# Reading an antibody interface with MerD, swap by swap

An arginine on a target helix lay where the antibody's heavy and light chains met, touching both. The target was MerD, a helix-turn-helix transcription regulator from Methylacidiphilum, and the binder was an antibody Fv. All structures and binding outcomes here were computed predictions, not laboratory measurements.

Target sequence: MKVQEKENNQALSILVAGEGKIRVYSLETLSRETGIDTEIIAIYLRMGLIRPCEYSHNDLLFNDDTVFLLKQFERLRLEYKMGFQAIRRFYRILKAL

Starting design: VH: QVQLQESGPGLVKPSETLSLTCTVSGFSGSFTFWHWVRQAPGKGLEWLGVILVFGLDGYNTPFTSRLTISVDTSKNQFSLKLSSVTAADTAVYYCARGELDDFGHWGQGTLVTVSS VL: EIVLTQSPDFQSVTPKEKVTITCRASQSVSNNLHWYQQKPDQSPKLLIKHASTLESGIPSRFSGSGSGTDFTLTINSLEAEDAATYYCQQSNGHPITFGQGTKLEIK

Co-folded model of the target and the binder:
Amino acid sequence: MKVQEKENNQALSILVAGEGKIRVYSLETLSRETGIDTEIIAIYLRMGLIRPCEYSHNDLLFNDDTVFLLKQFERLRLEYKMGFQAIRRFYRILKAL
Amino acid sequence: QVQLQESGPGLVKPSETLSLTCTVSGFSGSFTFWHWVRQAPGKGLEWLGVILVFGLDGYNTPFTSRLTISVDTSKNQFSLKLSSVTAADTAVYYCARGELDDFGHWGQGTLVTVSS
Amino acid sequence: EIVLTQSPDFQSVTPKEKVTITCRASQSVSNNLHWYQQKPDQSPKLLIKHASTLESGIPSRFSGSGSGTDFTLTINSLEAEDAATYYCQQSNGHPITFGQGTKLEIK
């Protein structure tokens, strides 16, 4: 059973049977939470570096794992001057797709 | 020049945790990937996993449940913990540095034997 | 998982002869294929990166070729010091994998 509720005006929380309360983000709230422009987040999405969570259905919704990944990718991009393609090659080595 | 050196106990009892440290010297801030690779006696090379300095990591599939790689930037060290070891985990363990995906720098290797 | 199969497993070779070792990938790895030399009781040493780029400090008698699934390491005019086991390694996908190795001995 799924119940959707808004938490502190930043992100949505949903209740999933057997998993409990799961925080979800739209592109806009993901941008607000990470400080990353939505156009940059869209590049990561198009490159397959992030994916909508299983609760998205027809919406673009993401979970806390995506927040963590985006923060790490942006450290690679901004602190270590890695291009998007280099980040993708690294991540492909790190994880199965 | 970058140099890597493995350290840790050479003998570990079955079911216990194998713990190794790689100490890095000569590294001057270039972006890099820290890997662990092992080689059972008389066998080939097996990749275990990788970590970046800020904790993003990845593990070979058979090890995802019992392998942890961590980094201590204040000591220029990264570490391996492999839990629930058996005799099949007896091997020479290497730490290695990749600028991305090729291993240009390797430690000397340290033999870890799993035995009672 | 990408399997790398080397050929031959073992080869006994006369000095100064040309040696070829092959590595075949179970699926395309583009040019993300690297070659290592390992002597007894030593760490692996990178020879060739990205299929054909010679690593700094490696003698020019070593060369690599191929792309996709079929790769070759060539030693032109074998030296006695080249007796070792050679491994290919791919980094095109997770997990990183190595070939089973090719042992070269001197006759």
């Amino acid at each position: 059973m799924k119940v959707q509720e808004k938490e502190n005006n930043q992100a949505l929380s949903i209740l999933v049977a057997g998993e409990g309360k799961i925080r979800v983000y739209s592109l806009e709230t993901l941008s607000r939470e990470t400080g990353i422009d939505t156009e940059i987040i869209a590049i990561y999405l198009r490159m397959g570096l992030i994916r909508p969570c299983e609760y998205s259905h027809n919406d673009l919704l993401f979970n806390d794992d995506t927040v963590f990944l985006l923060k790490q990718f942006e450290r690679l991009r901004l602190e270590y001057k890695m291009g998007f393609q280099a980040i993708r090659r690294f991540y492909r080595i790190l994880k199965a797709l | 020049q970058v140099q890597l050196q493995e350290s840790g106990p050479g003998l570990v009892k079955p079911s216990e945790t194998l713990s190794l440290t790689c100490t890095v010297s000569g590294f001057s801030g270039s972006f890099t990937f820290w890997h662990w690779v092992r080689q059972a006696p008389g066998k080939g090379l097996e990749w275990l996993g990788v970590i970046l300095v800020f904790g993003l990591d990845g593990y070979n599939t058979p090890f995802t449940s019992r392998l942890t790689i961590s980094v201590d930037t204040s000591k220029n060290q990264f570490s391996l913990k492999l839990s629930s070891v058996t005799a099949a985990d007896t091997a020479v363990y290497y730490c290695a540095r990749g600028e991305l995906d090729d291993f240009g720098h390797w430690g000397q290797g340290t033999l870890v034997t799993v035995s009672s | 998982e990408i399997v790398l199969t080397q050929s031959p497993d073992f080869q006994s070779v006369t000095p100064k002869e040309k040696v070829t070792i092959t590595c075949r990938a179970s699926q395309s790895v583009s040019n993300n294929l690297h070659w290592y030399q390992q002597k007894p009781d030593q760490s692996p040493k990178l020879l060739i990166k990205h299929a054909s780029t010679l690593e700094s400090g490696i003698p020019s008698r070593f060369s690599g070729s191929g792309s996709g699934t079929d790769f070759t390491l060539t030693i032109n005019s074998l030296e006695a010091e080249d007796a070792a086991t050679y491994y290919c390694q791919q980094s095109n996908g997770h997990p990183i994998t190595f070939g089973q190795g090719t042992k070269l001995e001197i006759k």

Numbering runs sequentially along each chain, not by an antibody scheme. Binder residues are marked heavy or light, and all others belong to the target. Each round began from the parent, the best design so far.

## 1. Light N32T

With light N32T, the binder was predicted to hold the target about as strongly as before. In CDR-L1, light Asn32 had hydrogen-bonded to target Arg89, whereas threonine simply rested against it. Heavy Phe54 also lost touch with Arg75 and Tyr80, at no apparent net cost. The parent stayed.

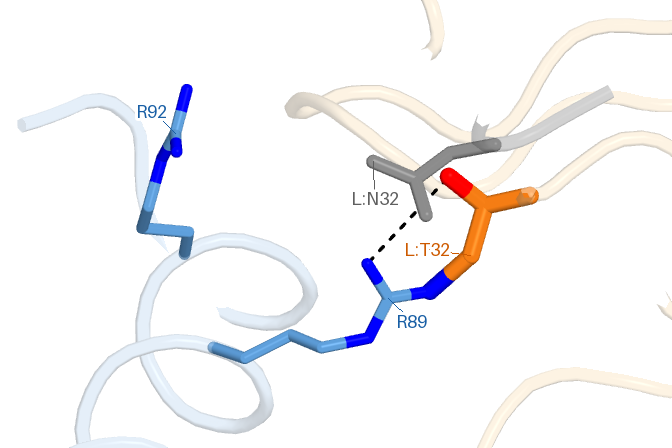
Light N32T beside target Arg89 and Arg92, with the old side chain gray, the new one orange and target residues blue. Dashes in these pictures mark polar contacts in a single prediction; the discussion ignores those that don't recur across predictions.

## 2. Heavy L56I and light H94L

Heavy L56I with light H94L made the binder far inferior to the parent in predicted binding. Heavy Leu56, in CDR-H2, had covered target Phe90 and Leu94. Light His94, in CDR-L3, had lain along Ile93 through Ala96, its backbone hydrogen-bonded to that of Arg92. The variant had no reliable placement, and neither swap could be blamed alone.

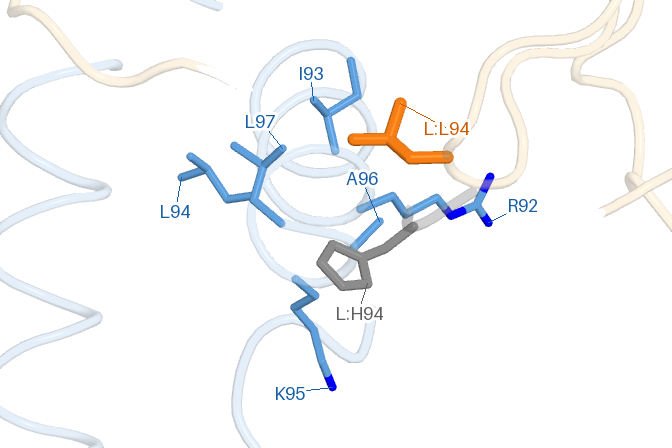
Light H94L beside the target stretch from Arg92 to Leu97.

## 3. Heavy L56E and light N92Y

Heavy L56E with light N92Y: a far worse binder, as modelled. Glutamate brought charge to a position facing the nonpolar Phe90 and Leu94, while tyrosine added bulk where light Asn92 had made a backbone hydrogen bond with target Arg92. Either might explain why no convincing complex emerged.

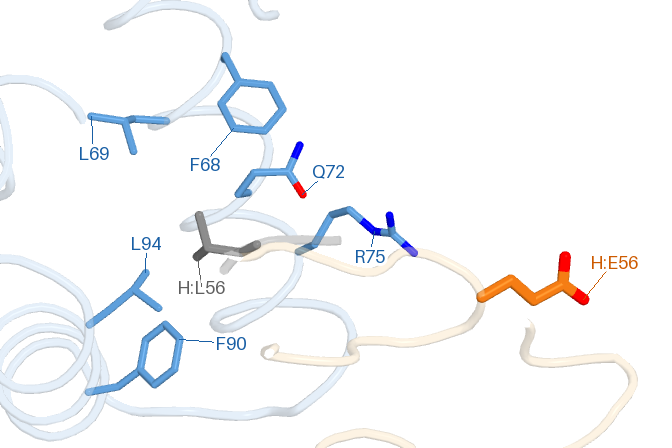
Heavy L56E laid onto the parent's pose, near target residues including Phe90 and Leu94.

## 4. Heavy L52D and light H94F

Consider heavy L52D with light H94F, which badly hurt predicted binding. Heavy Leu52, in CDR-H2, had leaned on target Leu76, a poor partner for a charged group. Phenylalanine kept a ring at light position 94 but lacked histidine's hydrogen-bonding nitrogens. Both were plausible costs, though the variant's position was too uncertain to tell.

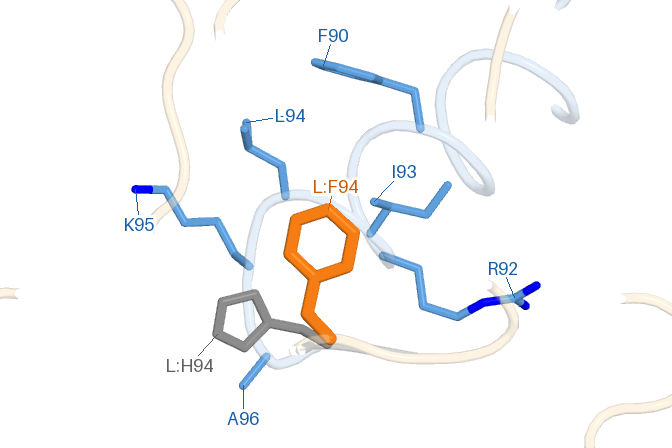
Light H94F laid onto the parent's pose, beside target Phe90 and Arg92 through Ala96.

## 5. Heavy D101N

With heavy D101N, the binder was expected to bind far less strongly. Heavy Asp101, in CDR-H3, had formed a salt bridge with target Arg89 and touched Ile93. No dependable pose remained. Asparagine is uncharged yet still polar, so it may have given up the attraction to arginine without offering the nonpolar surface nearby anything in return.

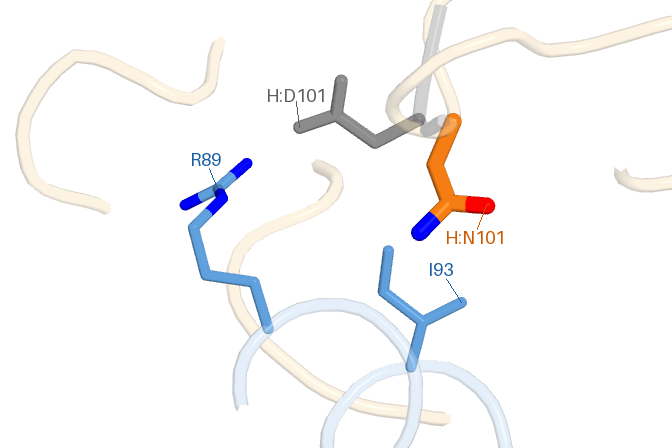
Heavy D101N laid onto the parent's pose, beside target Arg89 and Ile93.

## 6. Heavy L100D and light G93W

In computed binding, heavy L100D with light G93W left the design far below the parent. Heavy Leu100, in CDR-H3, had nestled against target Arg89 and Phe90, while light Gly93 had only grazed Arg92. The variant could not be placed with confidence. Charge against an aromatic ring may have been costly, or tryptophan may have crowded CDR-L3.

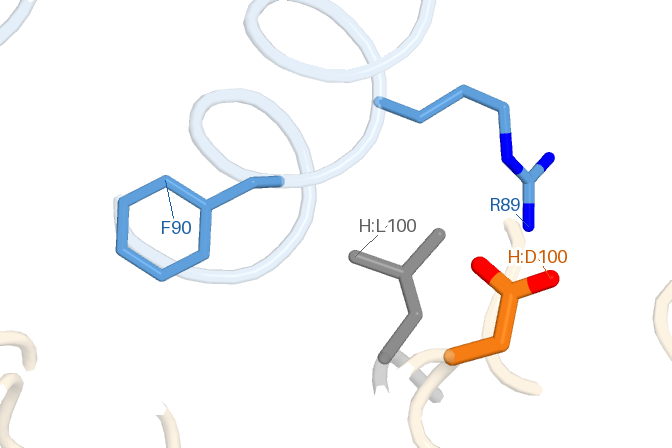
Heavy L100D laid onto the parent's pose, beside target Arg89 and Phe90.

## 7. Heavy D57S

Heavy D57S: essentially no change in predicted binding. Heavy Asp57, in CDR-H2, had made a backbone hydrogen bond with target Lys95. Serine merely brushed Leu94 and Lys95, and heavy Asp101 slipped off Ile93. These contacts apparently mattered little in this parent, which was retained.

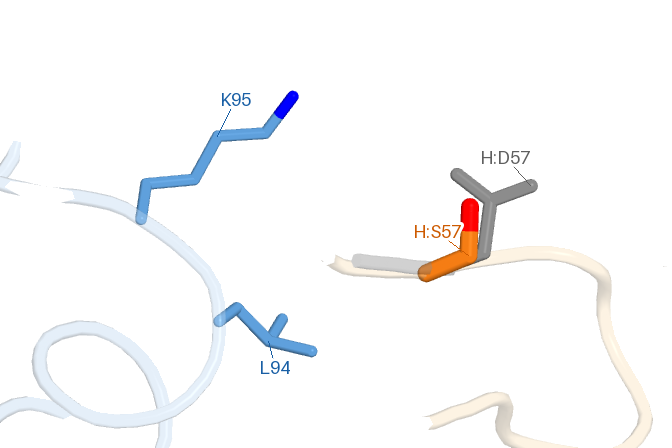
Heavy D57S beside target Leu94 and Lys95.

## 8. Heavy L52Y and heavy D101Y

Take heavy L52Y with heavy D101Y, which sharply reduced modelled binding. Large rings replaced the leucine against target Leu76 and the aspartate paired with Arg89. Crowding at either site was possible, but there was no trustworthy complex in which to check.

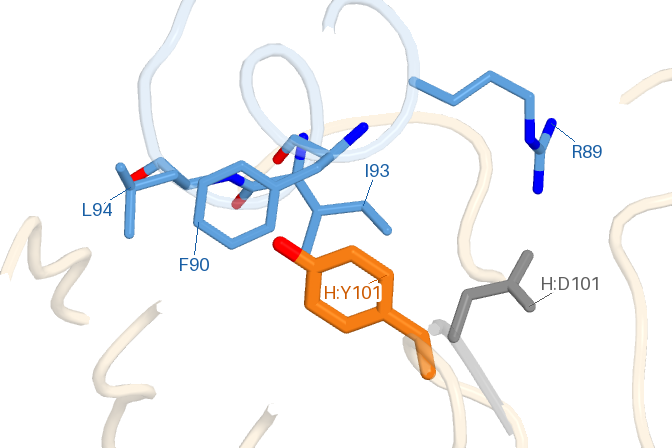
Heavy D101Y laid onto the parent's pose, near target Arg89, Phe90, Ile93 and Leu94.

## 9. Heavy F31V and light N32Y

With heavy F31V and light N32Y, the binder was predicted to bind more strongly. In CDR-H1, the smaller heavy Val31 kept phenylalanine's contacts with target Tyr80 and Met82. Light Tyr32 lay against Arg89 instead of hydrogen-bonding to it, and heavy Leu100 let go of that arginine. An aromatic face can suit arginine's flat charged group, but neither swap was tested alone. Both were carried forward.

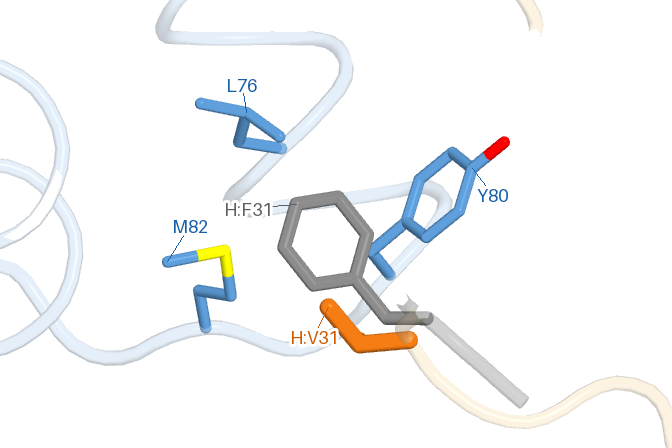
Heavy F31V beside target Leu76, Tyr80 and Met82.

## 10. Heavy V31P and heavy V53S

Heavy V31P with heavy V53S made the binder superior to the parent in computed binding. Heavy Pro31 kept target Tyr80 and exchanged Met82 for Glu79. In CDR-H2, heavy Val53 had hardly reached Tyr80, whereas serine made backbone and side-chain hydrogen bonds with it.

Heavy Thr32 also gained a backbone hydrogen bond with Tyr80, and heavy Phe33 and heavy Leu52 closed against it. This snugger surround presumably outweighed the lost contacts of heavy Phe54 with Gln72 and light His94 with the Leu94 backbone. The pair entered the parent.

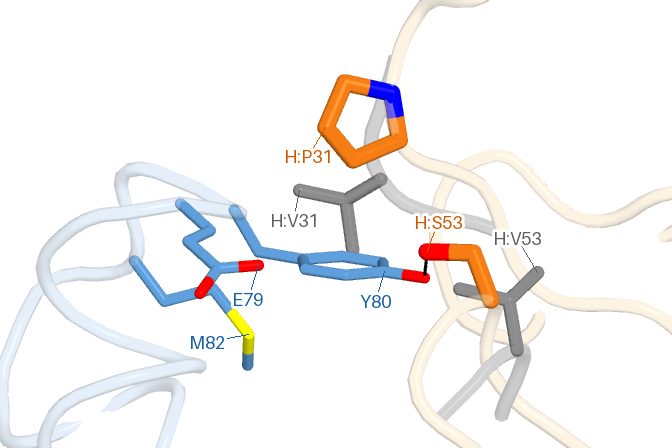
Heavy V31P and heavy V53S beside target Glu79, Tyr80 and Met82.

## 11. Heavy L56K and light N92D

Heavy L56K with light N92D: a worse binder, by prediction. Heavy Lys56 kept target Leu94 but left Leu76 for Tyr91. Light Asp92 turned a hydrogen bond with Arg92 into a salt bridge, while light His94 lost Ala96. The new charge pair seemingly failed to repay the disturbed nonpolar packing.

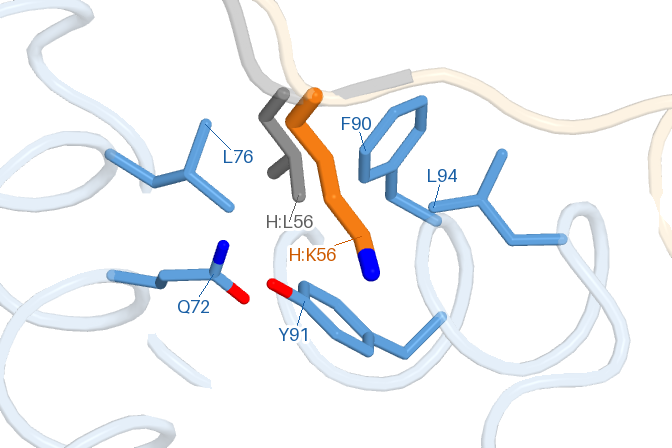
Heavy L56K among target Gln72, Leu76, Phe90, Tyr91 and Leu94.

## 12. Light Y32N and light H94T

Now consider light Y32N with light H94T, which greatly weakened predicted binding. The restored light Asn32 still touched target Arg89. Light Thr94 kept histidine's hydrogen bond to the Ile93 backbone but lost Lys95. Nearby, light Ser91 and light Asn92 lost their hydrogen bonding to Arg89 and Arg92, respectively, suggesting that the pair loosened CDR-L3 more widely.

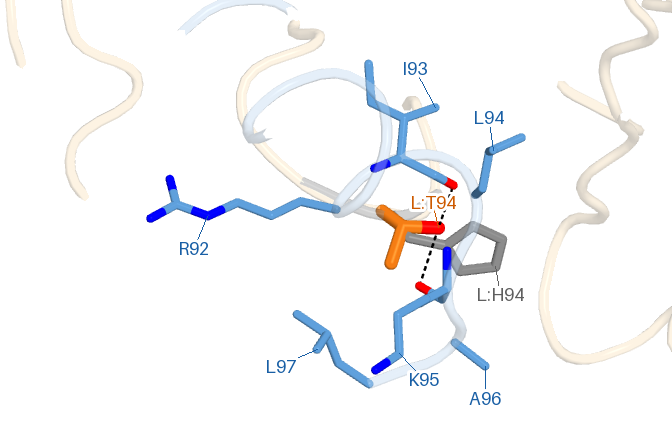
Light H94T beside target Arg92 through Leu97.

## 13. Heavy L52V and light H94V

With heavy L52V and light H94V, the binder was expected to bind less strongly. Heavy Val52 still met target Tyr80 and Phe90. Light Val94 touched Arg92 and Ile93 but gave up Lys95, Ala96 and the hydrogen bond to Ile93, and light Asn92 lost its backbone bond with Arg92. New contacts from heavy Trp47 to Ile93 and heavy Val50 to Phe90 apparently did not compensate.

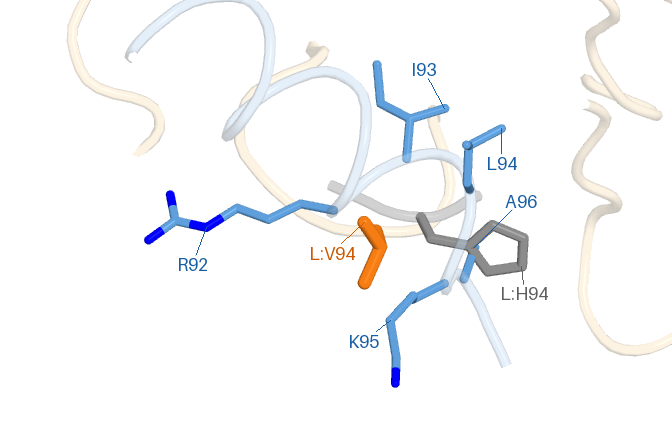
Light H94V beside target Arg92 through Ala96.

## 14. Heavy F33Y and heavy F54R

Heavy F33Y with heavy F54R made the design inferior to the parent in modelled binding. Heavy Tyr33 kept target Phe90 but lost Tyr80. Heavy Phe54 had spanned Arg75, Leu76 and Tyr80, whereas arginine only skimmed Phe68, perhaps repelled by Arg75. Heavy Thr32 and heavy Ser53 also stopped hydrogen-bonding to Tyr80, so the opening of that pocket was a likely cause.

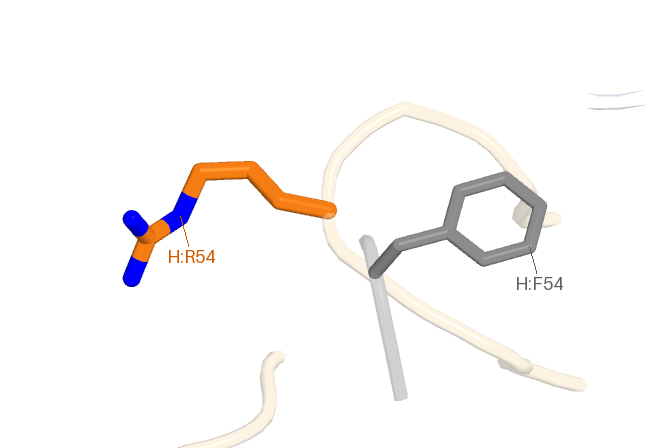
Heavy F54R with the parent laid onto the new pose, and no target residue close enough to draw.

## 15. Heavy D101L

Heavy D101L: a better binder, as predicted. Leucine surrendered the salt bridge with target Arg89, kept Ile93 and added Phe90. Light Tyr32 now hydrogen-bonded to Arg89, heavy Asp57 formed a salt bridge with Lys95, and heavy Phe54 regained Gln72. Light Asn92 lost its bonds to Arg92, and light His94 left Lys95.

Unlike asparagine in round 5, leucine plausibly repaid the missing charge with nonpolar packing, although the parents also differed. The swap was kept.

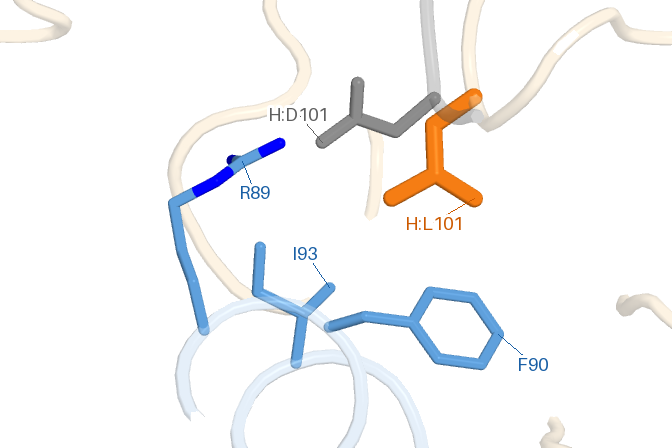
Heavy D101L beside target Arg89, Phe90 and Ile93.

## 16. Heavy D57S and light H94L

Take heavy D57S with light H94L, which severely hurt computed binding. Heavy Ser57 lost target Lys95 and found no lasting partner. Light Leu94 touched Ile93 and Leu97 but lost Ala96 and the hydrogen bond to Ile93. Heavy Phe54 and heavy Leu56 also left Gln72 and Leu76, respectively. Heavy D57S had been tolerated in round 7, but it had removed no salt bridge then, so either swap could have contributed here.

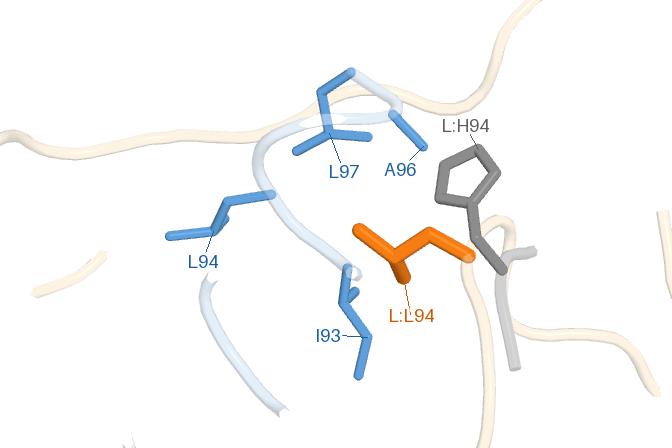
Light H94L beside target Ile93, Leu94, Ala96 and Leu97.

## What this target wanted

The best design came from round 15 and differed from the start by heavy F31P, heavy V53S, heavy D101L and light N32Y. Its predicted binding was far better than the start's, with moderate confidence in the modelled interface.

Final design: VH: QVQLQESGPGLVKPSETLSLTCTVSGFSGSPTFWHWVRQAPGKGLEWLGVILSFGLDGYNTPFTSRLTISVDTSKNQFSLKLSSVTAADTAVYYCARGELLDFGHWGQGTLVTVSS VL: EIVLTQSPDFQSVTPKEKVTITCRASQSVSNYLHWYQQKPDQSPKLLIKHASTLESGIPSRFSGSGSGTDFTLTINSLEAEDAATYYCQQSNGHPITFGQGTKLEIK

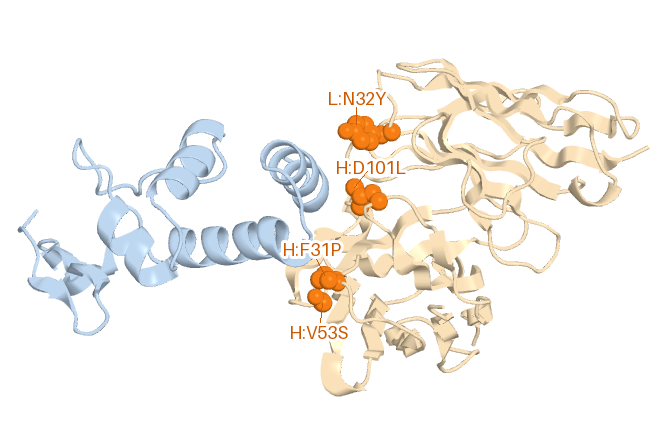
The whole final complex, with the target pale blue, the binder pale orange and side chains differing from the start as orange spheres.

The predictions favored enclosing target Tyr80 with packing from heavy Pro31, heavy Phe33, heavy Leu52 and heavy Phe54, plus hydrogen bonds from the small, polar heavy Thr32 and heavy Ser53. They favored leucines at heavy positions 56, 100 and 101 over the nonpolar surface of Leu76, Phe90, Ile93 and Leu94. Around this core, the preferred design matched light Tyr32 to Arg89, heavy Asp57 to Lys95, and light His94 to the Ile93 backbone.

The predictions disfavored asparagine at heavy position 101, along with variants carrying charge at heavy positions 52, 54, 56 or 100. Every variant that replaced heavy Leu52, heavy Leu56 or light His94 also fared worse, even with a similar side chain. Apart from the asparagine, these warnings came from paired swaps, so they marked positions to treat cautiously without establishing the cost of any one change.